# Fitting a helical minibinder to a deazaflavin-dependent oxidoreductase

A surface that mixes oily side chains, charged groups and exposed backbone poses a chemical problem: a binder must cover the nonpolar patches without leaving polar groups short of partners. The target here, a deazaflavin-dependent oxidoreductase of the nitroreductase family from Actinomycetes, presents such a surface.

Target sequence: MSTASTDKYRRKVNTANKIVTRLQRIGIAFGPMQLLTVRGRRTGRLLTFPIAVNELSGGRYIVQAFPKAAWVVNARAADTVTLTRGRKRATARLVEIPVHERHSVLSELVDTSPASVGKRFVTTGLADLPTPDGVAAAANRIAVFRVEPA

The binder has 71 residues and meets the target through two helices and their connecting loop.

Starting sequence: DELKEEIKKIAKEAIKEAEEIMDFLLDIMQVLQEQEDNHDPKLSKKYYDQYQIAAGIKTISEAILLLLDSQ

Folding the sequences together gives this model.
């Protein structure tokens, strides 16, 4: 029976979904995803984007995962940004890493992350290969910011 | 036993579906990150919340697999 297994699967996923939804409602957050709020350089409006904040050996980093990321231009112009994880909000500074320092950060990110992370850089067109060395070779196309206390 | 194997199967299926949802939401998030003129912070929050639910399901399911495999 695949039908009986499907019914059990659906019931248990629905239960897990309810539990995770309740945990998320009380502010428990999963994984590296946060909300980045940055002032738009051209419009003056506050812009809020979901973004991964990666904890690596050198600190916390945000990396450009998409070629046409408007937040990158705005982050370069901003004095401070706001990062929100669950119910926690913090003001931070984003310090852009020069190209030659990006290699080790990008290599570590891909090496310590699920395989889907490296593959995403290829899917978005930023990198040619999804390996740590392959993504790091695209350092000149991938903006990297260290997240520092304000 | 049969219960352990059924739970592992459910966990693996939950991980696969969560990963498919997370991949879809990443594509939406790309559009949100590319635009400034039509920005809606409520939409960003909506997809952040949906991504967190999927990521939570994946994380819990992976923990279940690790526990069952260690026994």

All structures and binding outcomes described here are computed, not measured. Each round alters the best design so far, and residues belong to the binder unless identified as the target's.

## Round 1: E34→W, H39→F, Y48→P

E34 rests against target K68, and H39 against target L47 and T48. Y48 covers target M33, Q34 and L35 and hydrogen-bonds to the backbone of target G86.

For these changes, predicted binding is far lower, and they are discarded. No reliable bound arrangement emerges. Proline may disrupt the second helix, though its effect cannot be separated from the others.

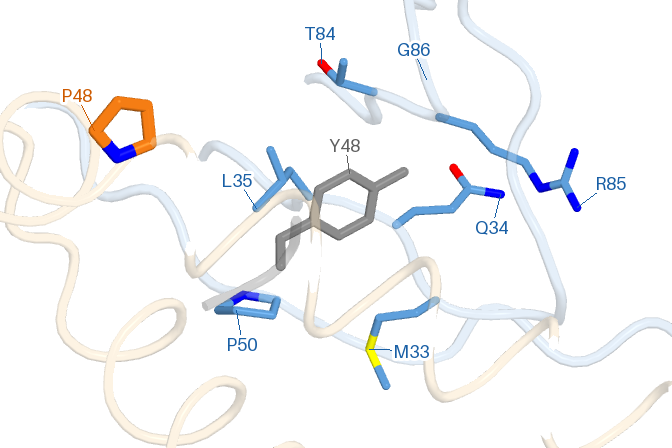
Y48→P overlaid on the earlier pose, with the old side chain gray, the new one orange and target residues, including M33, Q34 and L35, blue. In every panel, a dashed line is a polar contact in that particular model; some don't hold up in repeat predictions, and the text doesn't count them.

## Round 2: I10→R, Q52→M

I10 touches target Y9. Q52 lies against target Q24, A29 and F30 and hydrogen-bonds to the target backbone at F30 and M33.

The binder bearing both changes is predicted to perform like the starting design, which stays. R10 adds a hydrogen bond to target Y9, while M52 keeps some packing but loses the backbone bonds. Either the effects offset each other or neither matters much.

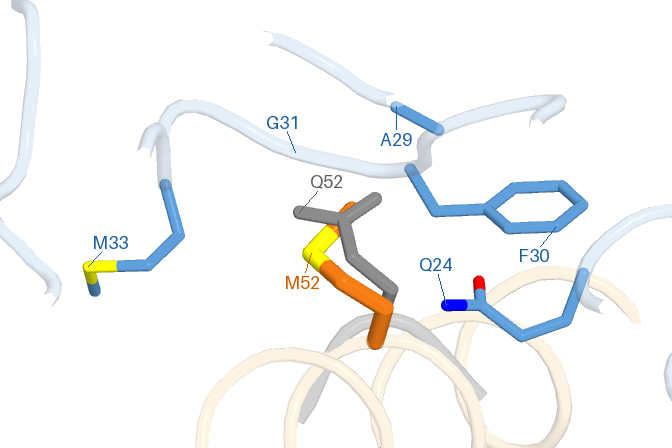
Q52→M beside target Q24, A29, F30 and M33.

## Round 3: S44→A

S44, in the second helix, touches target T48 and P50 and hydrogen-bonds to the former's backbone.

Introducing alanine leaves predicted affinity about unchanged, so serine stays. A44 only grazes the target, suggesting that the hydrogen bond adds little.

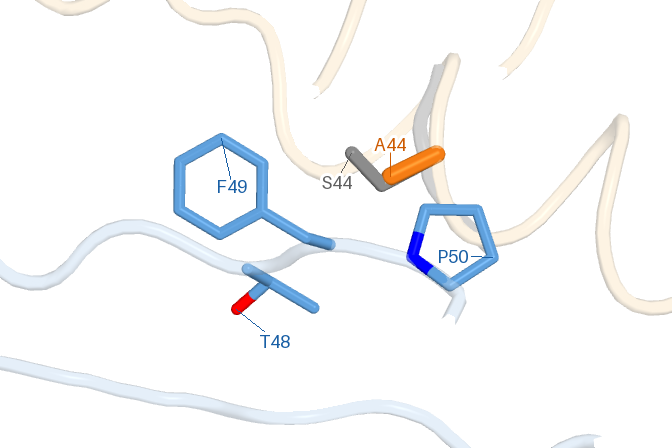
S44→A beside target T48, F49 and P50.

## Round 4: L3→E, E6→L, E34→D

In the first helix, L3 has no lasting target contact, E6 grazes target S5, and E34 leans on target K68.

For this combination, predicted binding is higher, and all three changes are kept. E3 and L6 make no lasting contact, and D34 only brushes target K68, A69 and A70. The contacts do not explain the gain.

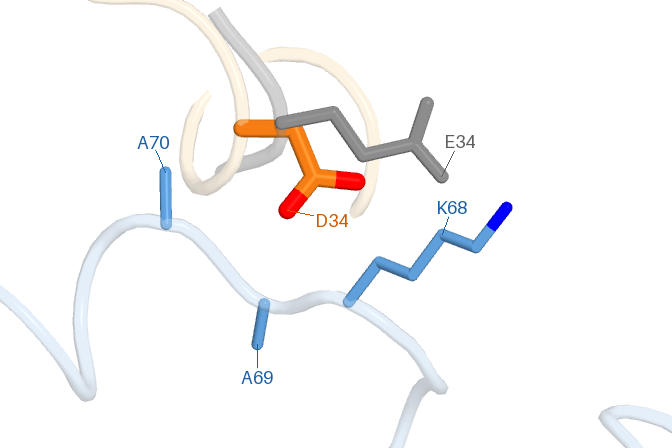
E34→D beside target K68, A69 and A70.

## Round 5: I10→H, L32→F, E36→R, D37→S

I10 touches target Y9 and K12, and L32 grazes target F49 and P50. In the loop, E36 hydrogen-bonds to target R42 and T43, while D37 forms a salt bridge with that arginine.

The binder bearing these changes is predicted to fall far below the best design so far and is dropped. It cannot be placed reliably on the target. Removing two acids and adding a positive charge near target R42 is one plausible cause.

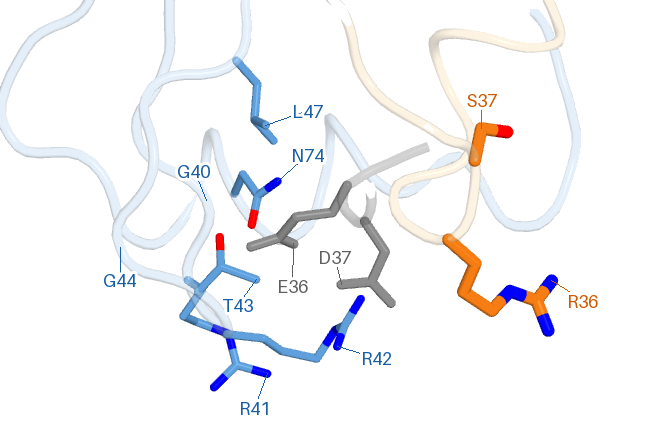
E36→R and D37→S overlaid on the earlier pose, near target R41, R42 and T43.

## Round 6: D23→W, Q33→F, A55→M

D23 grazes target R120, and A55 touches target F30. Q33, late in the first helix, contacts target F49 and W71 and hydrogen-bonds to the backbone of target P50.

Introducing these changes greatly decreases predicted affinity, and none is kept. W23 lies against target S116 and R120, and M55 against target F30, but F33 makes only glancing contact. Phenylalanine cannot supply glutamine's side-chain hydrogen bond, which may contribute to the loss.

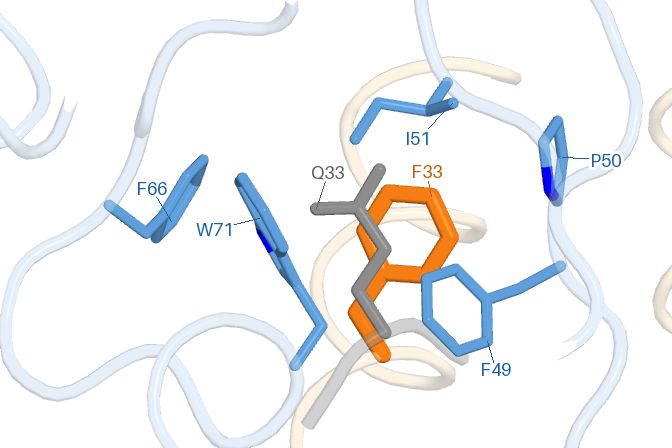
Q33→F beside target F49, P50 and W71.

## Round 7: Y48→F, A55→Q

Y48 covers target M33, Q34 and L35 and bonds to the backbone of target G86. A55 touches target F30.

For this pair, predicted binding is steady, and neither is adopted. F48 loses the hydrogen bond but keeps the packing and adds target P50, while Q55 extends to target G31. The ring probably matters more than its hydroxyl.

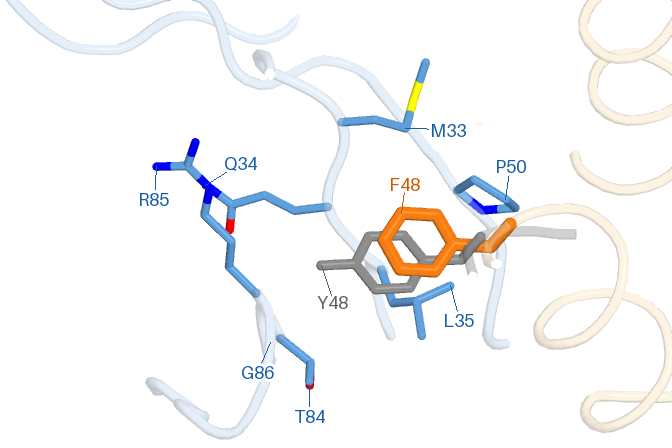
Y48→F beside target M33, Q34, L35 and G86.

## Round 8: Q30→L, H39→N

Q30 touches target F66. H39 lies against target L47 and T48, bonding to the latter's backbone.

The binder bearing both changes is predicted to outperform the best design so far and replaces it. L30 settles against target A65 and R120. N39 keeps the bond to target T48 and adds a backbone hydrogen bond with target R45. Leucine may suit alanine and the hydrocarbon stem of arginine, and asparagine the exposed backbone, but either could supply the gain.

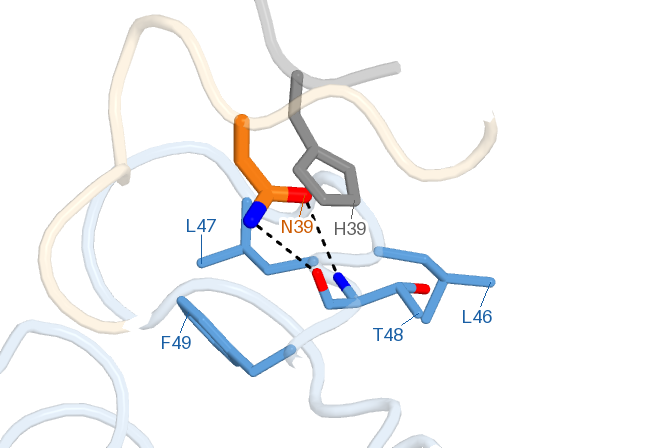
H39→N beside target L46, L47 and T48.

## Round 9: L6→F, Q52→F

L6 now touches target M1 and Y9. Q52 contacts target Q24, A29 and F30, bonding to the backbone of the last.

Introducing both phenylalanines decreases predicted affinity, so they are dropped. F6 shifts to target S5, and F52 adds target I28 but loses the hydrogen bond. Either ring may fit less well than the side chain it replaces.

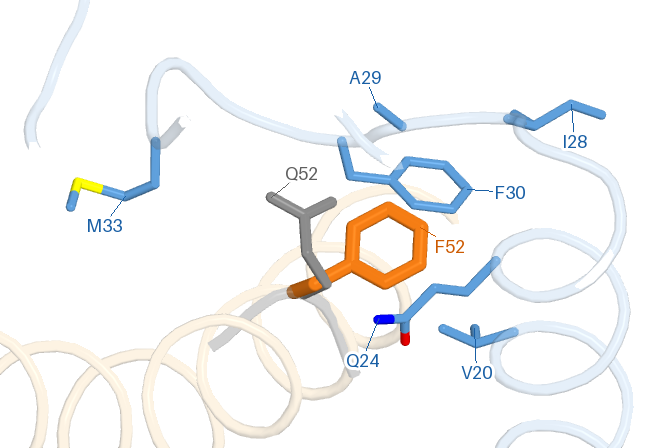
Q52→F beside target Q24, I28, A29 and F30.

## Round 10: D34→Q

D34, at the end of the first helix, now rests against target F66.

For D34→Q, predicted binding is higher, and the change is kept. Glutamine touches the same ring, so no new partner explains the gain. A longer, neutral side chain may sit more comfortably against an aromatic surface than a carboxylate does.

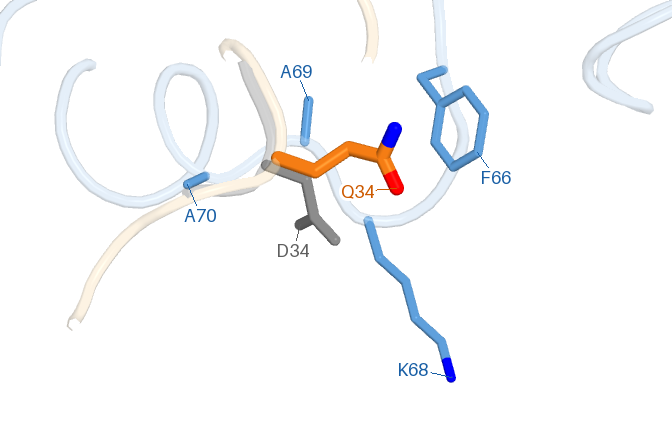
D34→Q beside target F66, K68, A69 and A70.

## Round 11: Q33→M, D49→K, Y51→F, T59→I

Q33 touches target W71 and bonds to the target backbone at P50 and A70. D49 hydrogen-bonds to target Q24, while Y51 and T59 touch target M33 and F30, respectively.

The binder bearing these changes is predicted to trail the best design so far by a wide margin and is discarded. F51 and I59 keep their partners. M33 and K49 touch target P50 and Q24, respectively, without hydrogen-bonding, making those lost bonds likely contributors.

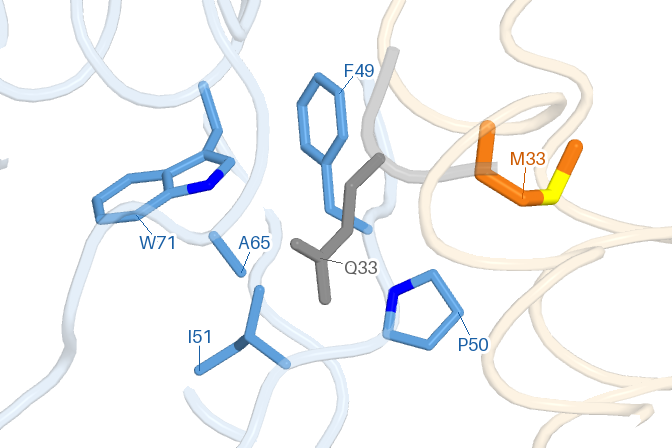
Q33→M beside target P50, I51 and W71.

## Round 12: K9→E, S44→A

K9 has no lasting target contact, and S44 still bonds to the backbone of target T48.

Introducing this pair leaves predicted affinity about the same, and neither is adopted. E9 stays clear of the target, and A44 touches target T48 without bonding. The serine hydroxyl again appears dispensable.

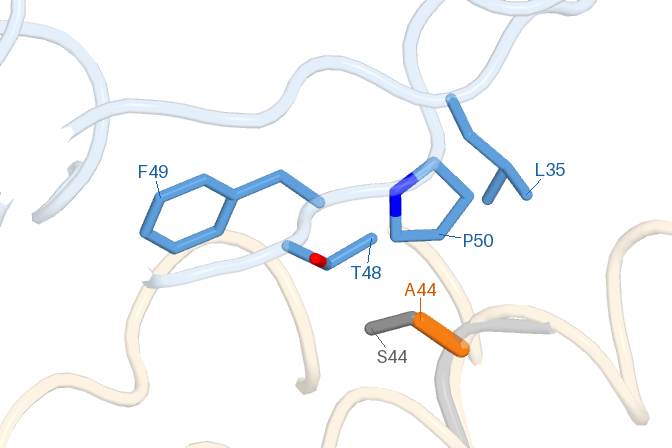
S44→A beside target L35, T48 and P50.

## Round 13: E17→I, L26→D, N38→K, D49→N

E17 grazes target Y9, L26 lies against target R120, N38 has no lasting contact, and D49 bonds to target Q24.

For this set, predicted binding is far lower, and it is rejected. I17 and K38 find no steady partner, N49 keeps its hydrogen bond, and D26 gains a salt bridge to target R120. The loop, however, loses its backbone bonds with target R45. The cost of partly burying a charge at position 26 may outweigh the new bridge, but no change is isolated.

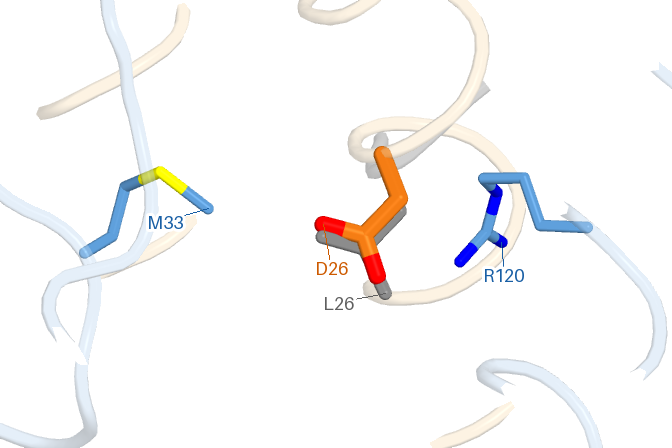
L26→D beside target M33 and R120.

## Round 14: E17→L

E17, in the first helix, only brushes target Y9.

The binder bearing leucine is predicted to match the best design so far, which stays. L17 makes no lasting contact. This tolerance suggests that the previous round's loss arises mainly at other positions.

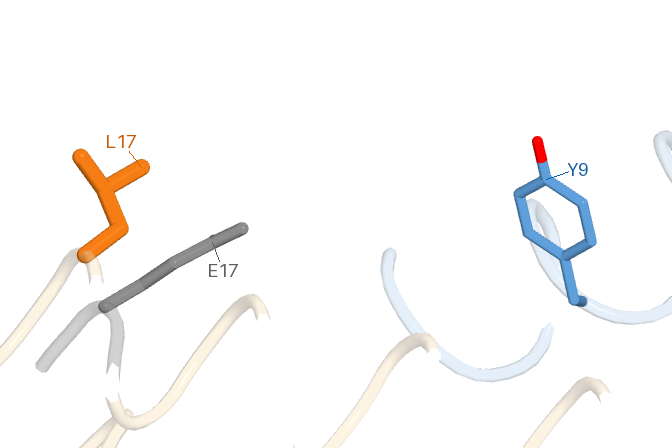
E17→L near target Y9.

## Round 15: D23→E, L30→F, Q34→E, S44→I

D23 forms a salt bridge with target R120, and L30 touches target A65 and R120. Q34 contacts target F66, and S44 bonds to the backbone of target T48.

Introducing these changes sharply decreases predicted affinity, and none is kept. E23 loses the bridge, F30 shifts to target F66, and E34 merely grazes target K68 and A70. I44 still packs but cannot hydrogen-bond through its side chain. Since alanine is tolerated there, added bulk or the disturbed first-helix contacts are likelier causes than that missing bond.

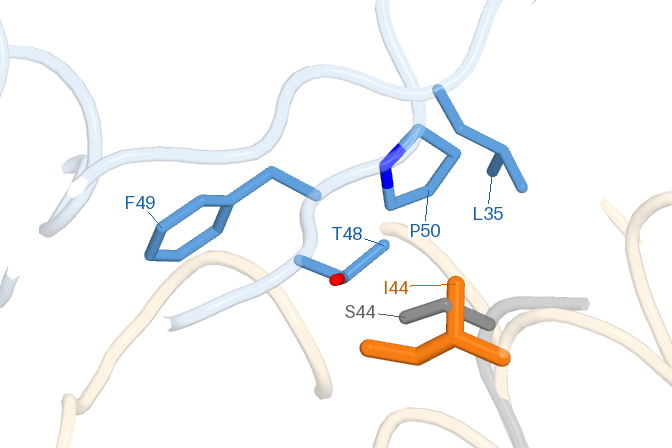
S44→I beside target L35, T48 and P50.

## Round 16: Q52→F

Q52 contacts target Q24, A29 and F30 and retains its bond to the target backbone.

For this change alone, predicted binding is lower, so glutamine stays. F52 adds target V20 and I28 but gives up the bond. Methionine also lacks that bond and is tolerated alongside I10→R, so the rigid, bulky ring may be the difficulty. More contact need not mean a better fit.

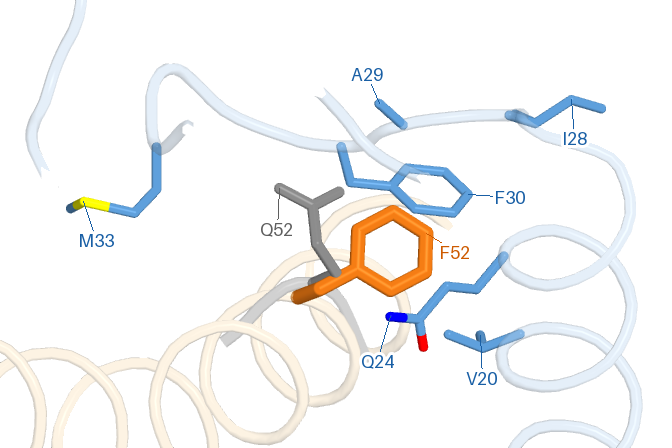
Q52→F beside target V20, Q24, I28 and F30.

## Round 17: E13→V, D27→W, L30→D

E13 touches target Y9, D27 forms a salt bridge with target R120, and L30 lies against target A65 and R120.

The binder bearing these changes is predicted to underperform the best design so far and is dropped. V13 and W27 have no lasting contacts, while D30 touches target F66 and takes over the bridge. The relocated charge apparently does not repay the lost packing.

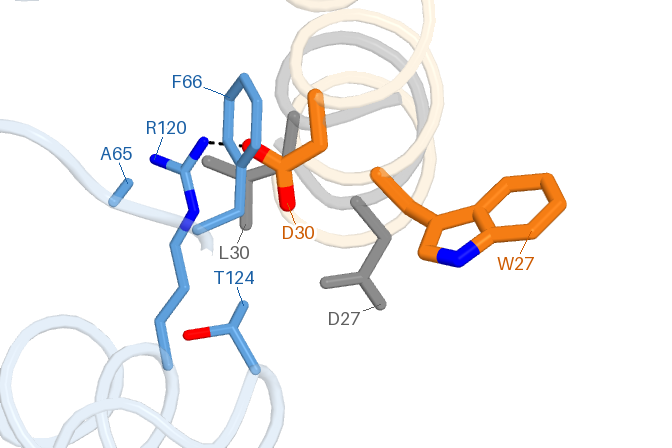
L30→D and D27→W near target A65, F66 and R120.

## Round 18: K9→E, D23→E, L26→I, M29→F

K9 has no steady partner, D23 and L26 both engage target R120, and M29 covers target M33 and P50.

Introducing these changes increases predicted affinity, and all four are kept. E23 holds the salt bridge and adds a hydrogen bond to target S116. I26 spans target M33 and R120, and F29 covers the same patch as methionine. Longer reach and snugger nonpolar packing may both help, although D23→E also appears in round 15's loss and cannot be credited alone.

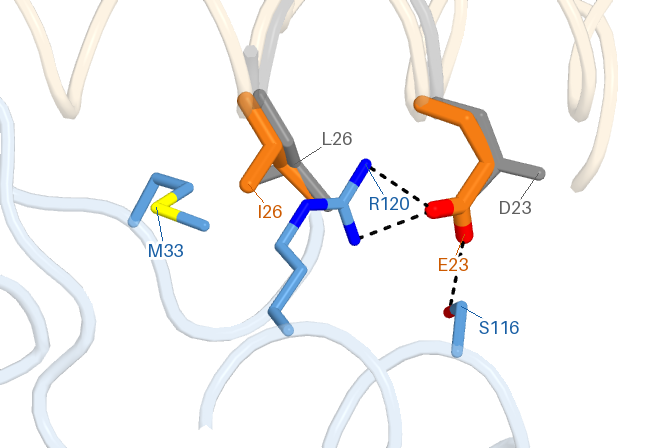
D23→E and L26→I beside target M33, S116 and R120.

## Round 19: L32→N, Q33→G, P41→L

L32 touches target P50, and P41 touches target T48. Q33 lies against target I51 and W71 and bonds to the target backbone at P50 and A70.

For these changes, predicted binding is far lower, and they are discarded. L41 keeps its partner, but N32 only grazes target F49, and G33 makes just a backbone bond to target W71. Lost packing, the missing amide and glycine's weak helix preference could all contribute.

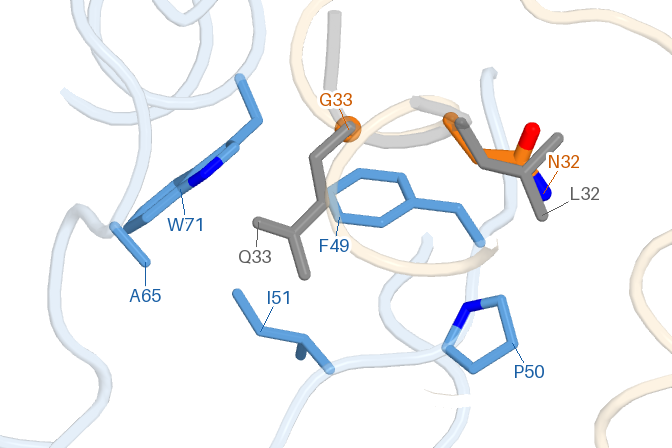
Q33→G and L32→N beside target F49, P50, I51 and W71.

## The resulting design

The best design overall comes from round 18 and carries L3→E, E6→L, K9→E, D23→E, L26→I, M29→F, Q30→L, E34→Q and H39→N. Its interface is modelled with confidence, and its predicted binding is far better than at the start.

Final sequence: DEEKELIKEIAKEAIKEAEEIMEFLIDIFLVLQQQEDNNDPKLSKKYYDQYQIAAGIKTISEAILLLLDSQ

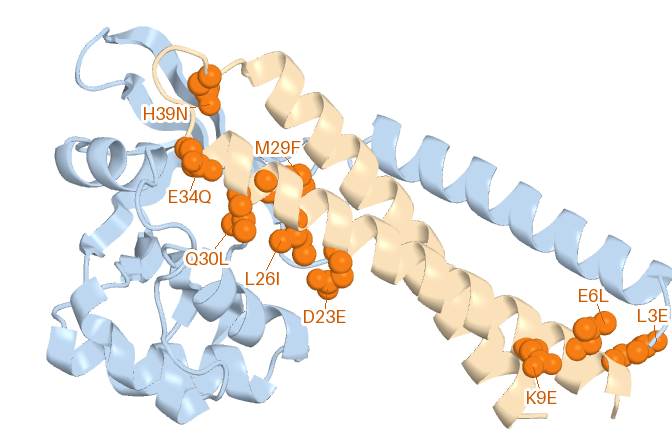
The final complex, with the target pale blue, the binder pale orange and side chains that differ from the start as orange spheres.

## What this target wants from a binder

The predictions favor nonpolar packing bordered by well-placed polar groups. I26, F29, L30 and L32 cover the target surface around M33, P50 and A65, joined by an aromatic ring at binder position 48. Acids at 23 and 27 pair with target R120, E36 pairs with target R42, and N39 bonds to the target backbone. Most of these preferences are inferred from combined changes.

Single changes give firmer evidence: glutamine is favored over aspartate at 34 and over phenylalanine at 52, while 44 accepts serine or alanine and 17 accepts glutamate or leucine. Glutamine also appears important at 33, since every replacement accompanies a large predicted loss, although none is tested alone.

The predictions disfavor combinations that put proline at 48, acids in the packed positions 26 and 30, bulk at 44, or positive charge in the loop facing target R42.